The target is a ribosomal protein eL8/eL30/eS12/Gadd45 domain-containing protein from unclassified Candidatus Altiarchaeales, possibly a single domain of it.

Target sequence: MKKLTKNLDIMLKTGEALMGSNSVMKRLLTGKAKLVLFTENCPDDIKERVVYYSRLAKTPCHEIKASSLELGSMCKTQYPVSVMAIINQGDSEITELFK

Starting minibinder: DEEKIEKLIELVRKLAEKQNKKNILKQLDDPLFKKMLKKNKEFALKAIKEKGITSSQELYDELHKKAGLDPDDEGFQFISIVLQALAQILFGQQ

Folding the sequences together gives this model.
């Protein structure tokens, strides 16, 4: 958790991410992401679609041990985040955390 | 100030029930939910003061502009409900 929070902070400052299940799925349909993360409380129908589209896009996809409120808090958003995509990791090592 | 946050939580609960937003309803008891609502209230009050916002529509436009969210994403739906509740408290709208 501390390593994930630190790398998210660096990635958001030096890289690029998309937040939201619909935004992530649209990206996966038209391009690639470096990594897709979803939360424990992500609705099952959304989880299934995210995993499916990530597989088609050949993008790594992982569940994290966090709620959408926790992920939103880590990313310092004003809203919960159930799904996010790392487009550019910047100076972070976030992709290395899931290998 | 604590009383105002509890009123905001109750209005968010009522709006989420009316709009069948089950994910928001499941999160109402989490301490992070209340913390996130406090941040939204503080941000809205700051925007009102700094930008001279006088209506619910101006507040909505300013905060969604800063968020840059897709209207179909869950974050957009969350912010929309929170802003509807805040508008009732701040501007007397239903």
């Amino acid at each position: 958790m501390k390593k994930l929070t630190k790398n998210l902070d660096i990635m958001l400052k030096t890289g690029e991410a998309l937040m939201g299940s619909n935004s992530v799925m649209k990206r996966l349909l038209t391009g690639k992401a470096k990594l897709v993360l979803f939360t424990e409380n992500c609705p099952d129908d959304i989880k299934e679609r995210v995993v499916y589209y990530s597989r088609l896009a050949k993008t790594p996809c992982h569940e994290i041990k966090a709620s959408s409120l926790e992920l939103g808090s880590m990313c310092k958003t004003q809203y919960p985040v159930s799904v996010m995509a790392i487009i550019n990791q910047g100076d972070s090592e976030i992709t290395e955390l899931f290998k | 100030d604590e009383e105002k946050i509890e009123k905001l939580i109750e209005l968010v609960r009522k709006l989420a029930e009316k709009q069948n937003k089950k994910n928001i309803l499941k999160q109402l008891d989490d301490p992070l939910f209340k913390k996130m609502l406090k941040k939204n209230k503080e941000f809205a009050l700051k925007a009102i003061k700094e930008k001279g916002i006088t209506s619910s529509q101006e507040l909505y436009d300013e905060l969604h502009k800063k968020a840059g969210l897709d209207p179909d994403d869950e974050g957009f739906q969350f912010i929309s409900i929170v802003l509807q509740a805040l508008a009732q408290i701040l501007f007397g709208q239903q």

All structures and changes in binding were computed, not measured.

## Trial 1

As a result of F33V+M36K+L86I, predicted affinity decreased. In binder helix 3, F33 had packed against target L69, which the smaller valine only grazed. K36 gave up methionine's packing on target Q78, Y79 and P80 but hydrogen-bonded to target S73 and the T77 backbone. Position 86, in helix 5, had no steady target contact either way. Lost packing may have outweighed the new bonds.

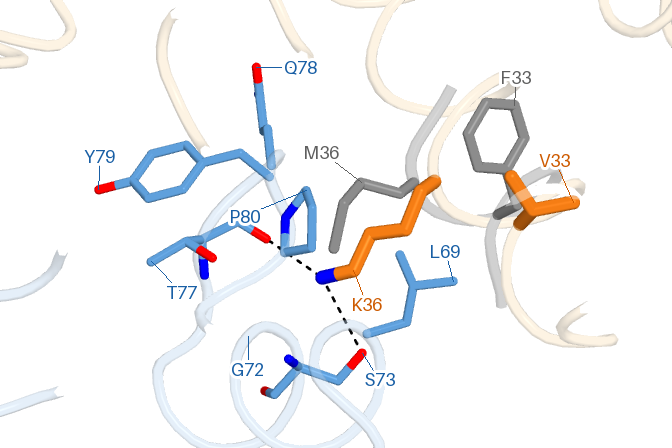
M36K and F33V near target L69, S73 and T77 to P80, with old side chains in gray, new ones in orange and target residues in blue. Only one of the repeated predictions is pictured each time, with dashes for its possible hydrogen bonds; the description keeps to bonds found in a majority of the models.

## Trial 2

F33V+M36K probably made a much worse binder. No reliable complex emerged, so nothing could be said of the new contacts. The only difference from trial 1 was the absence of L86I, suggesting that isoleucine helped in this background, perhaps through the binder's own packing.

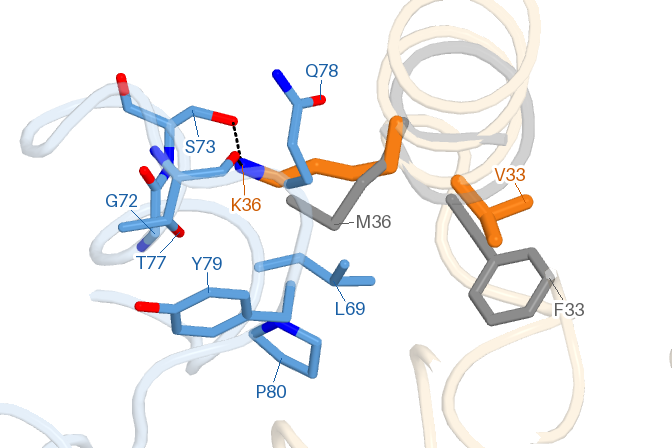
M36K and F33V beside target L69, S73 and Q78 to P80.

## Trial 3

In the N23F+K39L+A67F variant, the binder's predicted hold on the target was stronger. In helix 2, N23 had only brushed target P43, whereas F23 packed on P43 and S68. L39 in helix 3 and F67 in helix 4 both packed on target Q78, which their predecessors had scarcely reached, if at all. Binder N40 gained a hydrogen bond to Q78, while binder F43 and I79 stopped packing on it.

Burying more nonpolar surface plausibly helped, though no mutation could be credited alone. All three entered the baseline.

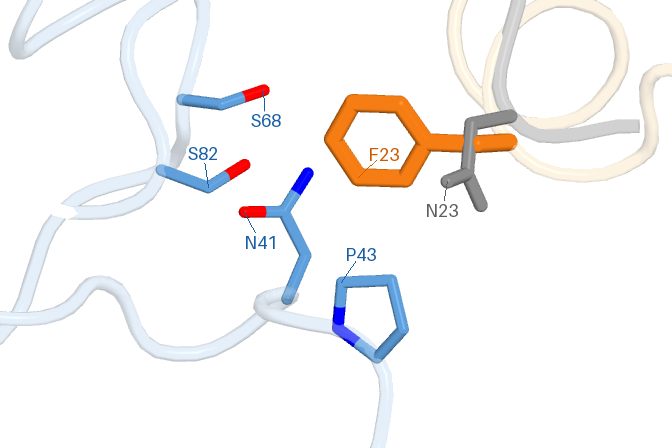
N23F with target N41, P43, S68 and S82.

## Trial 4

The L39R+D70S+I79L variant underperformed the baseline in predicted binding. Binder D70, in the loop before helix 5, had formed a salt bridge with target K26 and a hydrogen bond to N22. The short, neutral serine kept neither. R39 exchanged packing on target Q78 for hydrogen bonds to the K76 and T77 backbone, and binder N40 lost a bond to Q78. Binder L79 added packing on Q78, apparently too little to compensate.

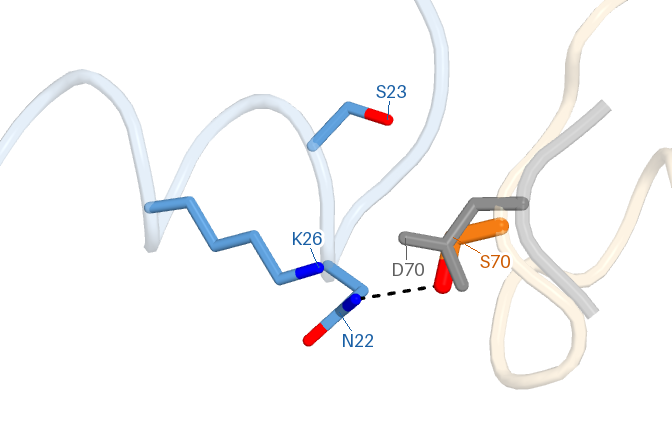
D70S with target N22, S23 and K26.

## Trial 5

With D70Q+F78M in place, predicted binding was weaker than for the baseline. Glutamine can hydrogen-bond but carries no charge, and it too lost the links to target N22 and K26. In helix 5, binder M78 kept the contact with target P80 but not the aromatic ring's packing on Y79. Binder F33 and M36 also came off target L69. Either mutation could have been responsible.

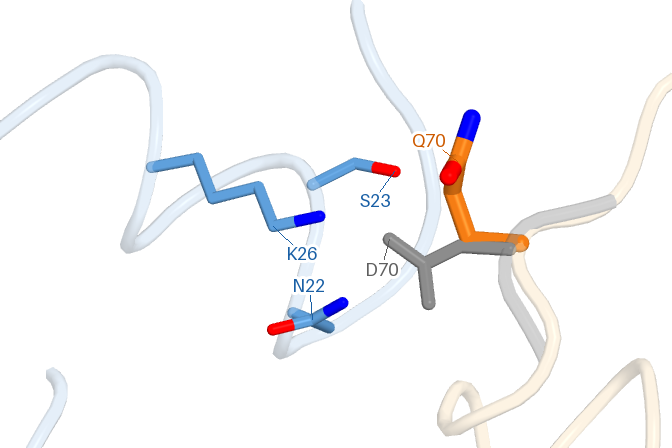
D70Q with target N22, S23 and K26.

## Trial 6

When M36K+L86I was applied, predicted binding went up. K36 again hydrogen-bonded to target S73 and the T77 backbone, and here it packed on Q78 as well as L69 and S73. Lysine can lay its hydrocarbon stem against a surface while its amine reaches oxygen atoms. I86 still made no steady contact. Binder D30 gained a hydrogen bond to target S67, binder F78 reached target L69, and binder Q27 lost its bond to target S68.

Both mutations were carried forward. The contrast with trial 1 might have come from keeping F33, from the trial 3 mutations, or from both.

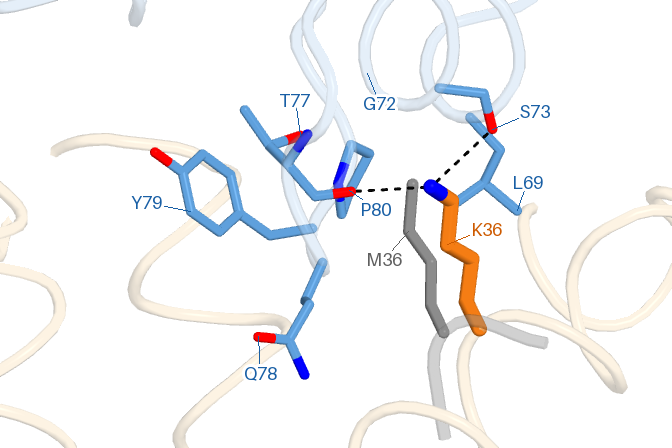
M36K with target L69, S73 and T77 to P80.

## Trial 7

F33L+N40M+E74R caused a large drop in predicted affinity, leaving no dependable pose. In the baseline, binder N40 hydrogen-bonded to target Q78, including its backbone, a role methionine's side chain is poorly suited to. Binder E74, in helix 5, bonded to target S21 and packed on I46, and arginine reversed its charge. F33 by then only grazed target L69, so the polar changes were the more obvious suspects.

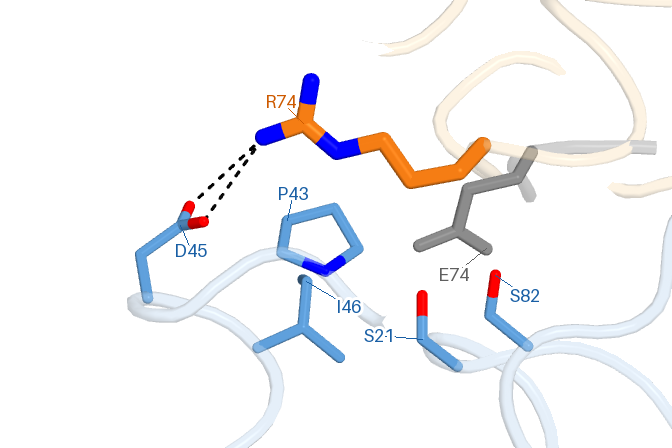
E74R with target S21, P43, D45 and I46.

## Trial 8

D30Y+L32F+E74M was probably a far poorer binder, and its placement was unresolved. Binder D30, in the loop before helix 3, had bonded to target S67 and packed on L69, while L32 lay against target L69 and E70. Two aromatic rings may have crowded this patch. Methionine also removed the carboxylate from the residue bonding to target S21.

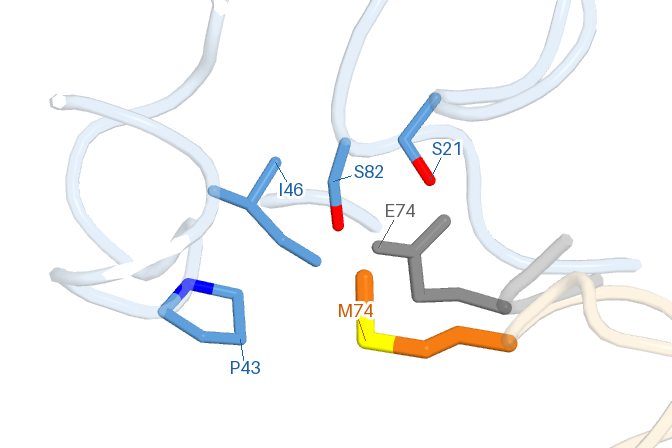
E74M with target S21, P43, I46 and S82.

## Trial 9

In the L32R+D70Y variant, the modelled hold on the target was much weaker, with no trustworthy complex. Arginine might seem a good partner for target E70, but it replaced a leucine that also packed on the hydrophobic target L69. Tyrosine, like the earlier replacements of binder D70, could not form a salt bridge with target K26.

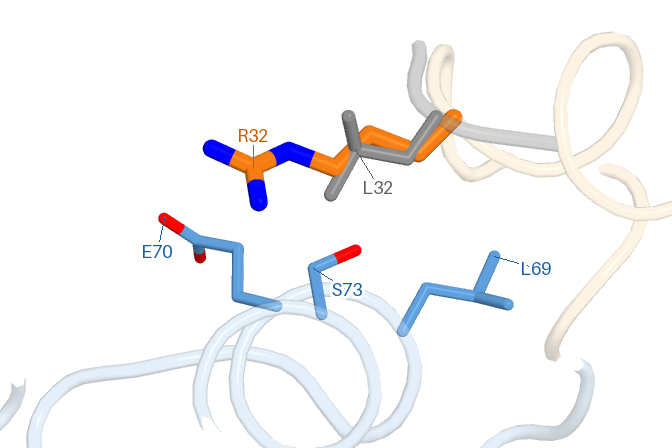
L32R with target L69, E70 and S73.

## Trial 10

The D30F+G75D variant fell far short of the baseline in predicted binding and yielded no settled pose. Phenylalanine could not reproduce D30's hydrogen bond to target S67. Binder G75, in helix 5, had sat just within reach of target Y79 and P80, where a charged side chain may have found neither room nor a partner.

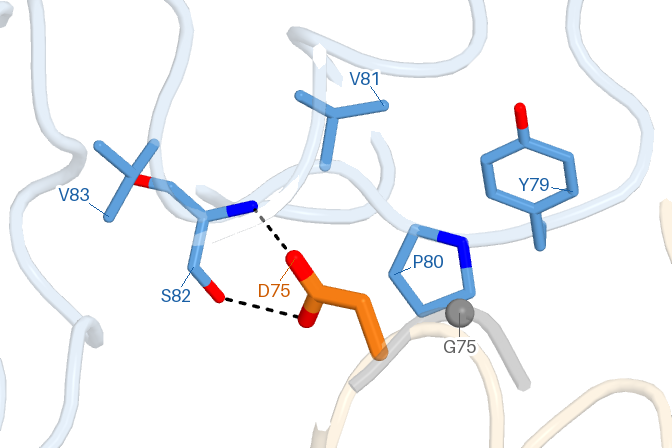
G75D with the target stretch from Y79 to V83.

## Trial 11

With D30S+F33Y+E74Q in place, predicted binding was far weaker than for the baseline, and the model could not place the binder reliably. The changes looked mild, since serine and glutamine can still hydrogen-bond and tyrosine keeps the ring. However, they removed negative charges facing target S67 and S21 and added a hydroxyl near target L69. Their separate effects remained unknown.

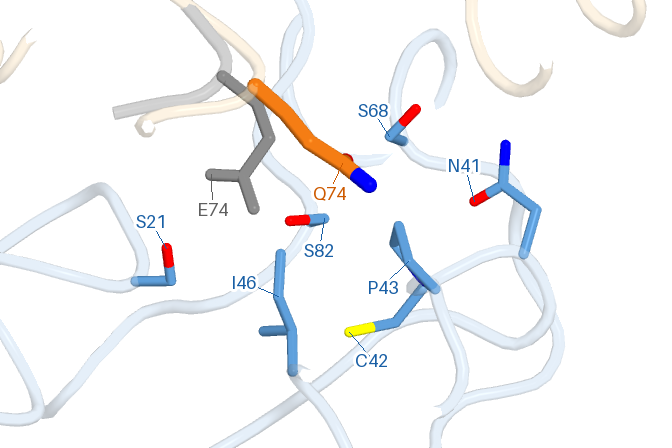
E74Q with target S21, P43, I46 and neighboring residues.

## Trial 12

When E3A+G68K+I89V was applied, predicted binding rose. These positions, in helix 1, the loop after helix 4 and helix 5, had no steady target contact before or after. The only interface change was that binder E74 stopped packing on target I46, so the contacts did not explain the gain. All three mutations joined the baseline.

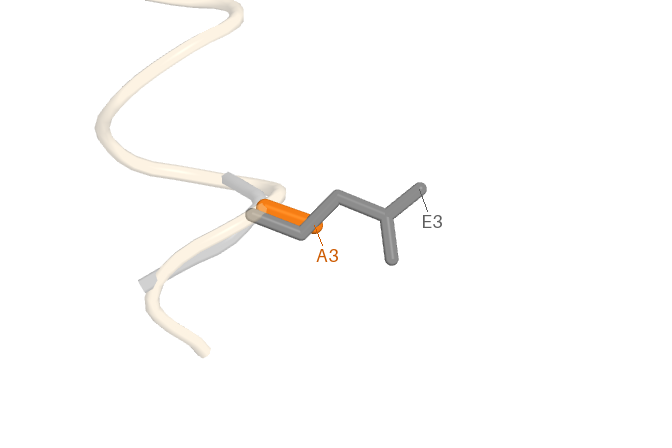
E3A, with no target residue close enough to be drawn.

## Trial 13

As a result of I5A+F33V+F91L, predicted affinity fell. V33 touched target L69 only lightly, as F33 had, and positions 5 and 91 made no steady contact. Binder Q27 gained packing on target L69 and P80, but binder F43 came off target Q78 and binder F78 came off target L69. Shrinking three hydrophobic side chains may have loosened the fold supporting the interface.

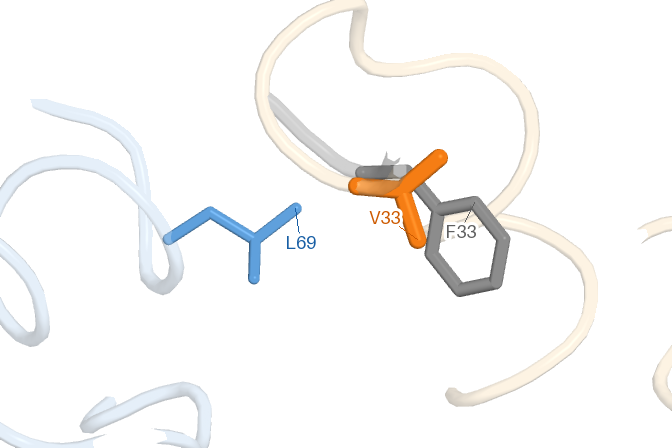
F33V beside target L69.

## Trial 14

D30H+F33V probably made a worse binder. H30 kept aspartate's contacts with target S67 and L69 and added a hydrogen bond and packing with target E70. V33 remained marginal against L69. Elsewhere, binder F23, K36 and F43 lost packing on target P80, S73 and Q78, respectively. A richer local interaction was thus accompanied by losses across the interface.

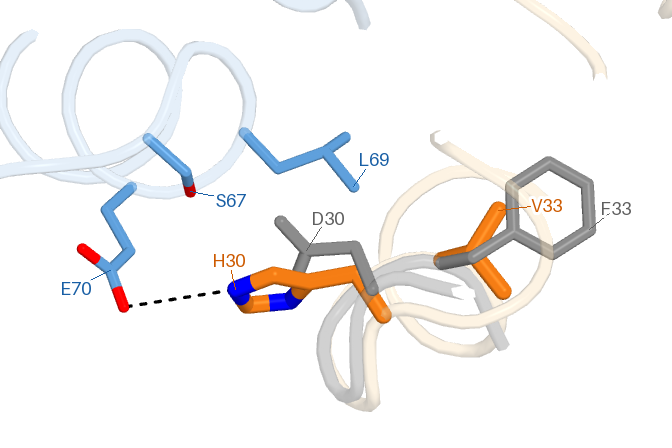
D30H and F33V with target S67, L69 and E70.

## Trial 15

In the F33V+K41Y+H64F variant, the predicted hold on the target was weaker. V33 did pack on target L69 this time, as did binder Q27, but binder F78 lost that contact. Positions 41 and 64, in helices 3 and 4, had no steady target contact before or after. The contacts offered no clear explanation, although every variant containing F33V had trailed its baseline.

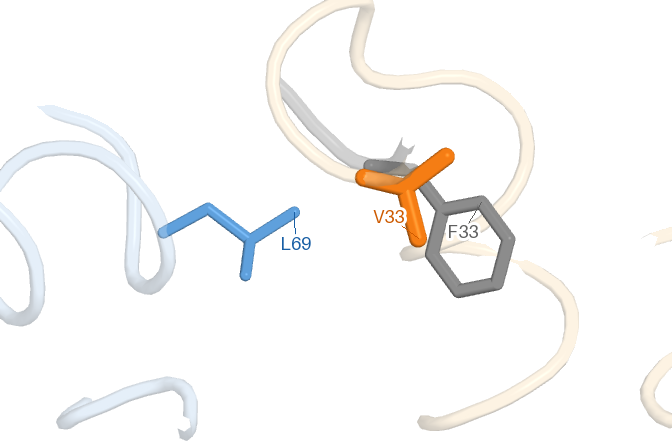
F33V next to target L69.

## Trial 16

The Q27K+D30P+D73E variant greatly underperformed the baseline in predicted binding, with no credible pose. Binder D73, in the loop before helix 5, had hydrogen-bonded to the backbone of target S21, N22 and S23, and to S23 itself. Glutamate kept the charge, but its extra methylene may have misplaced the carboxylate. Proline removed the side chain bonding to target S67, and lysine added charge where Q27 had only skimmed the target.

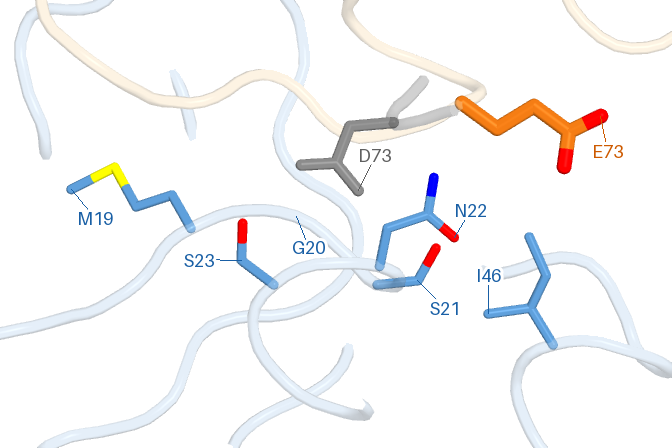
D73E with target M19 to S23 and I46.

## Final design and target preferences

The best design came from trial 12 and carried E3A+N23F+M36K+K39L+A67F+G68K+L86I+I89V. Its predicted binding was far better than that of the start, and its interface was modelled with confidence.

Final sequence: DEAKIEKLIELVRKLAEKQNKKFILKQLDDPLFKKKLKLNKEFALKAIKEKGITSSQELYDELHKKFKLDPDDEGFQFISIVLQAIAQVLFGQQ

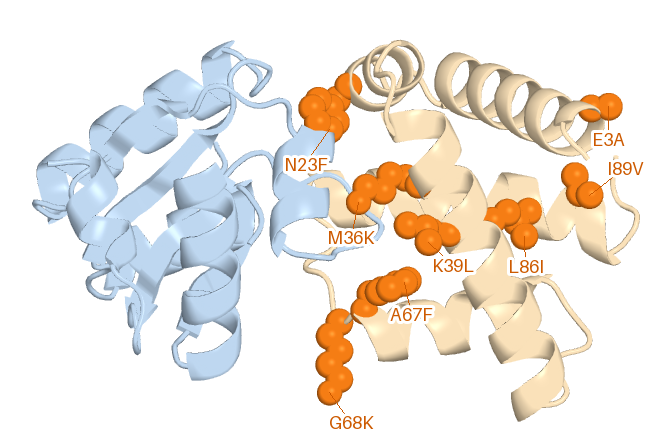
The final complex, with the target in pale blue, the binder in pale orange and side chains that differ from the start as orange spheres.

At target S21 to K26, the predictions favored acidic binder residues: D70 paired with K26 and N22, D73 against the S21 to S23 backbone, and E74 bonded to S21. A helix's amino-terminal end, with its free backbone NH groups, generally suits a carboxylate. Every variant replacing one of these acids fared worse, though each carried other mutations too.

Around target L69, Y79 and P80, the predictions favored hydrophobic packing from binder L32, L69, F78 and I79, extended by F23 on target P43 and P80 and by F67 on target Q78 and Y79. Polar residues complemented this surface, with D30 bonding to target S67, K36 to S73 and the T77 backbone, and N40 to Q78.

The predictions argued, again only through combined mutations, against replacing D30, L32, N40 or G75. They also favored keeping F33 despite its slight final contact, and retaining I86, which may have supported the interface from within the binder.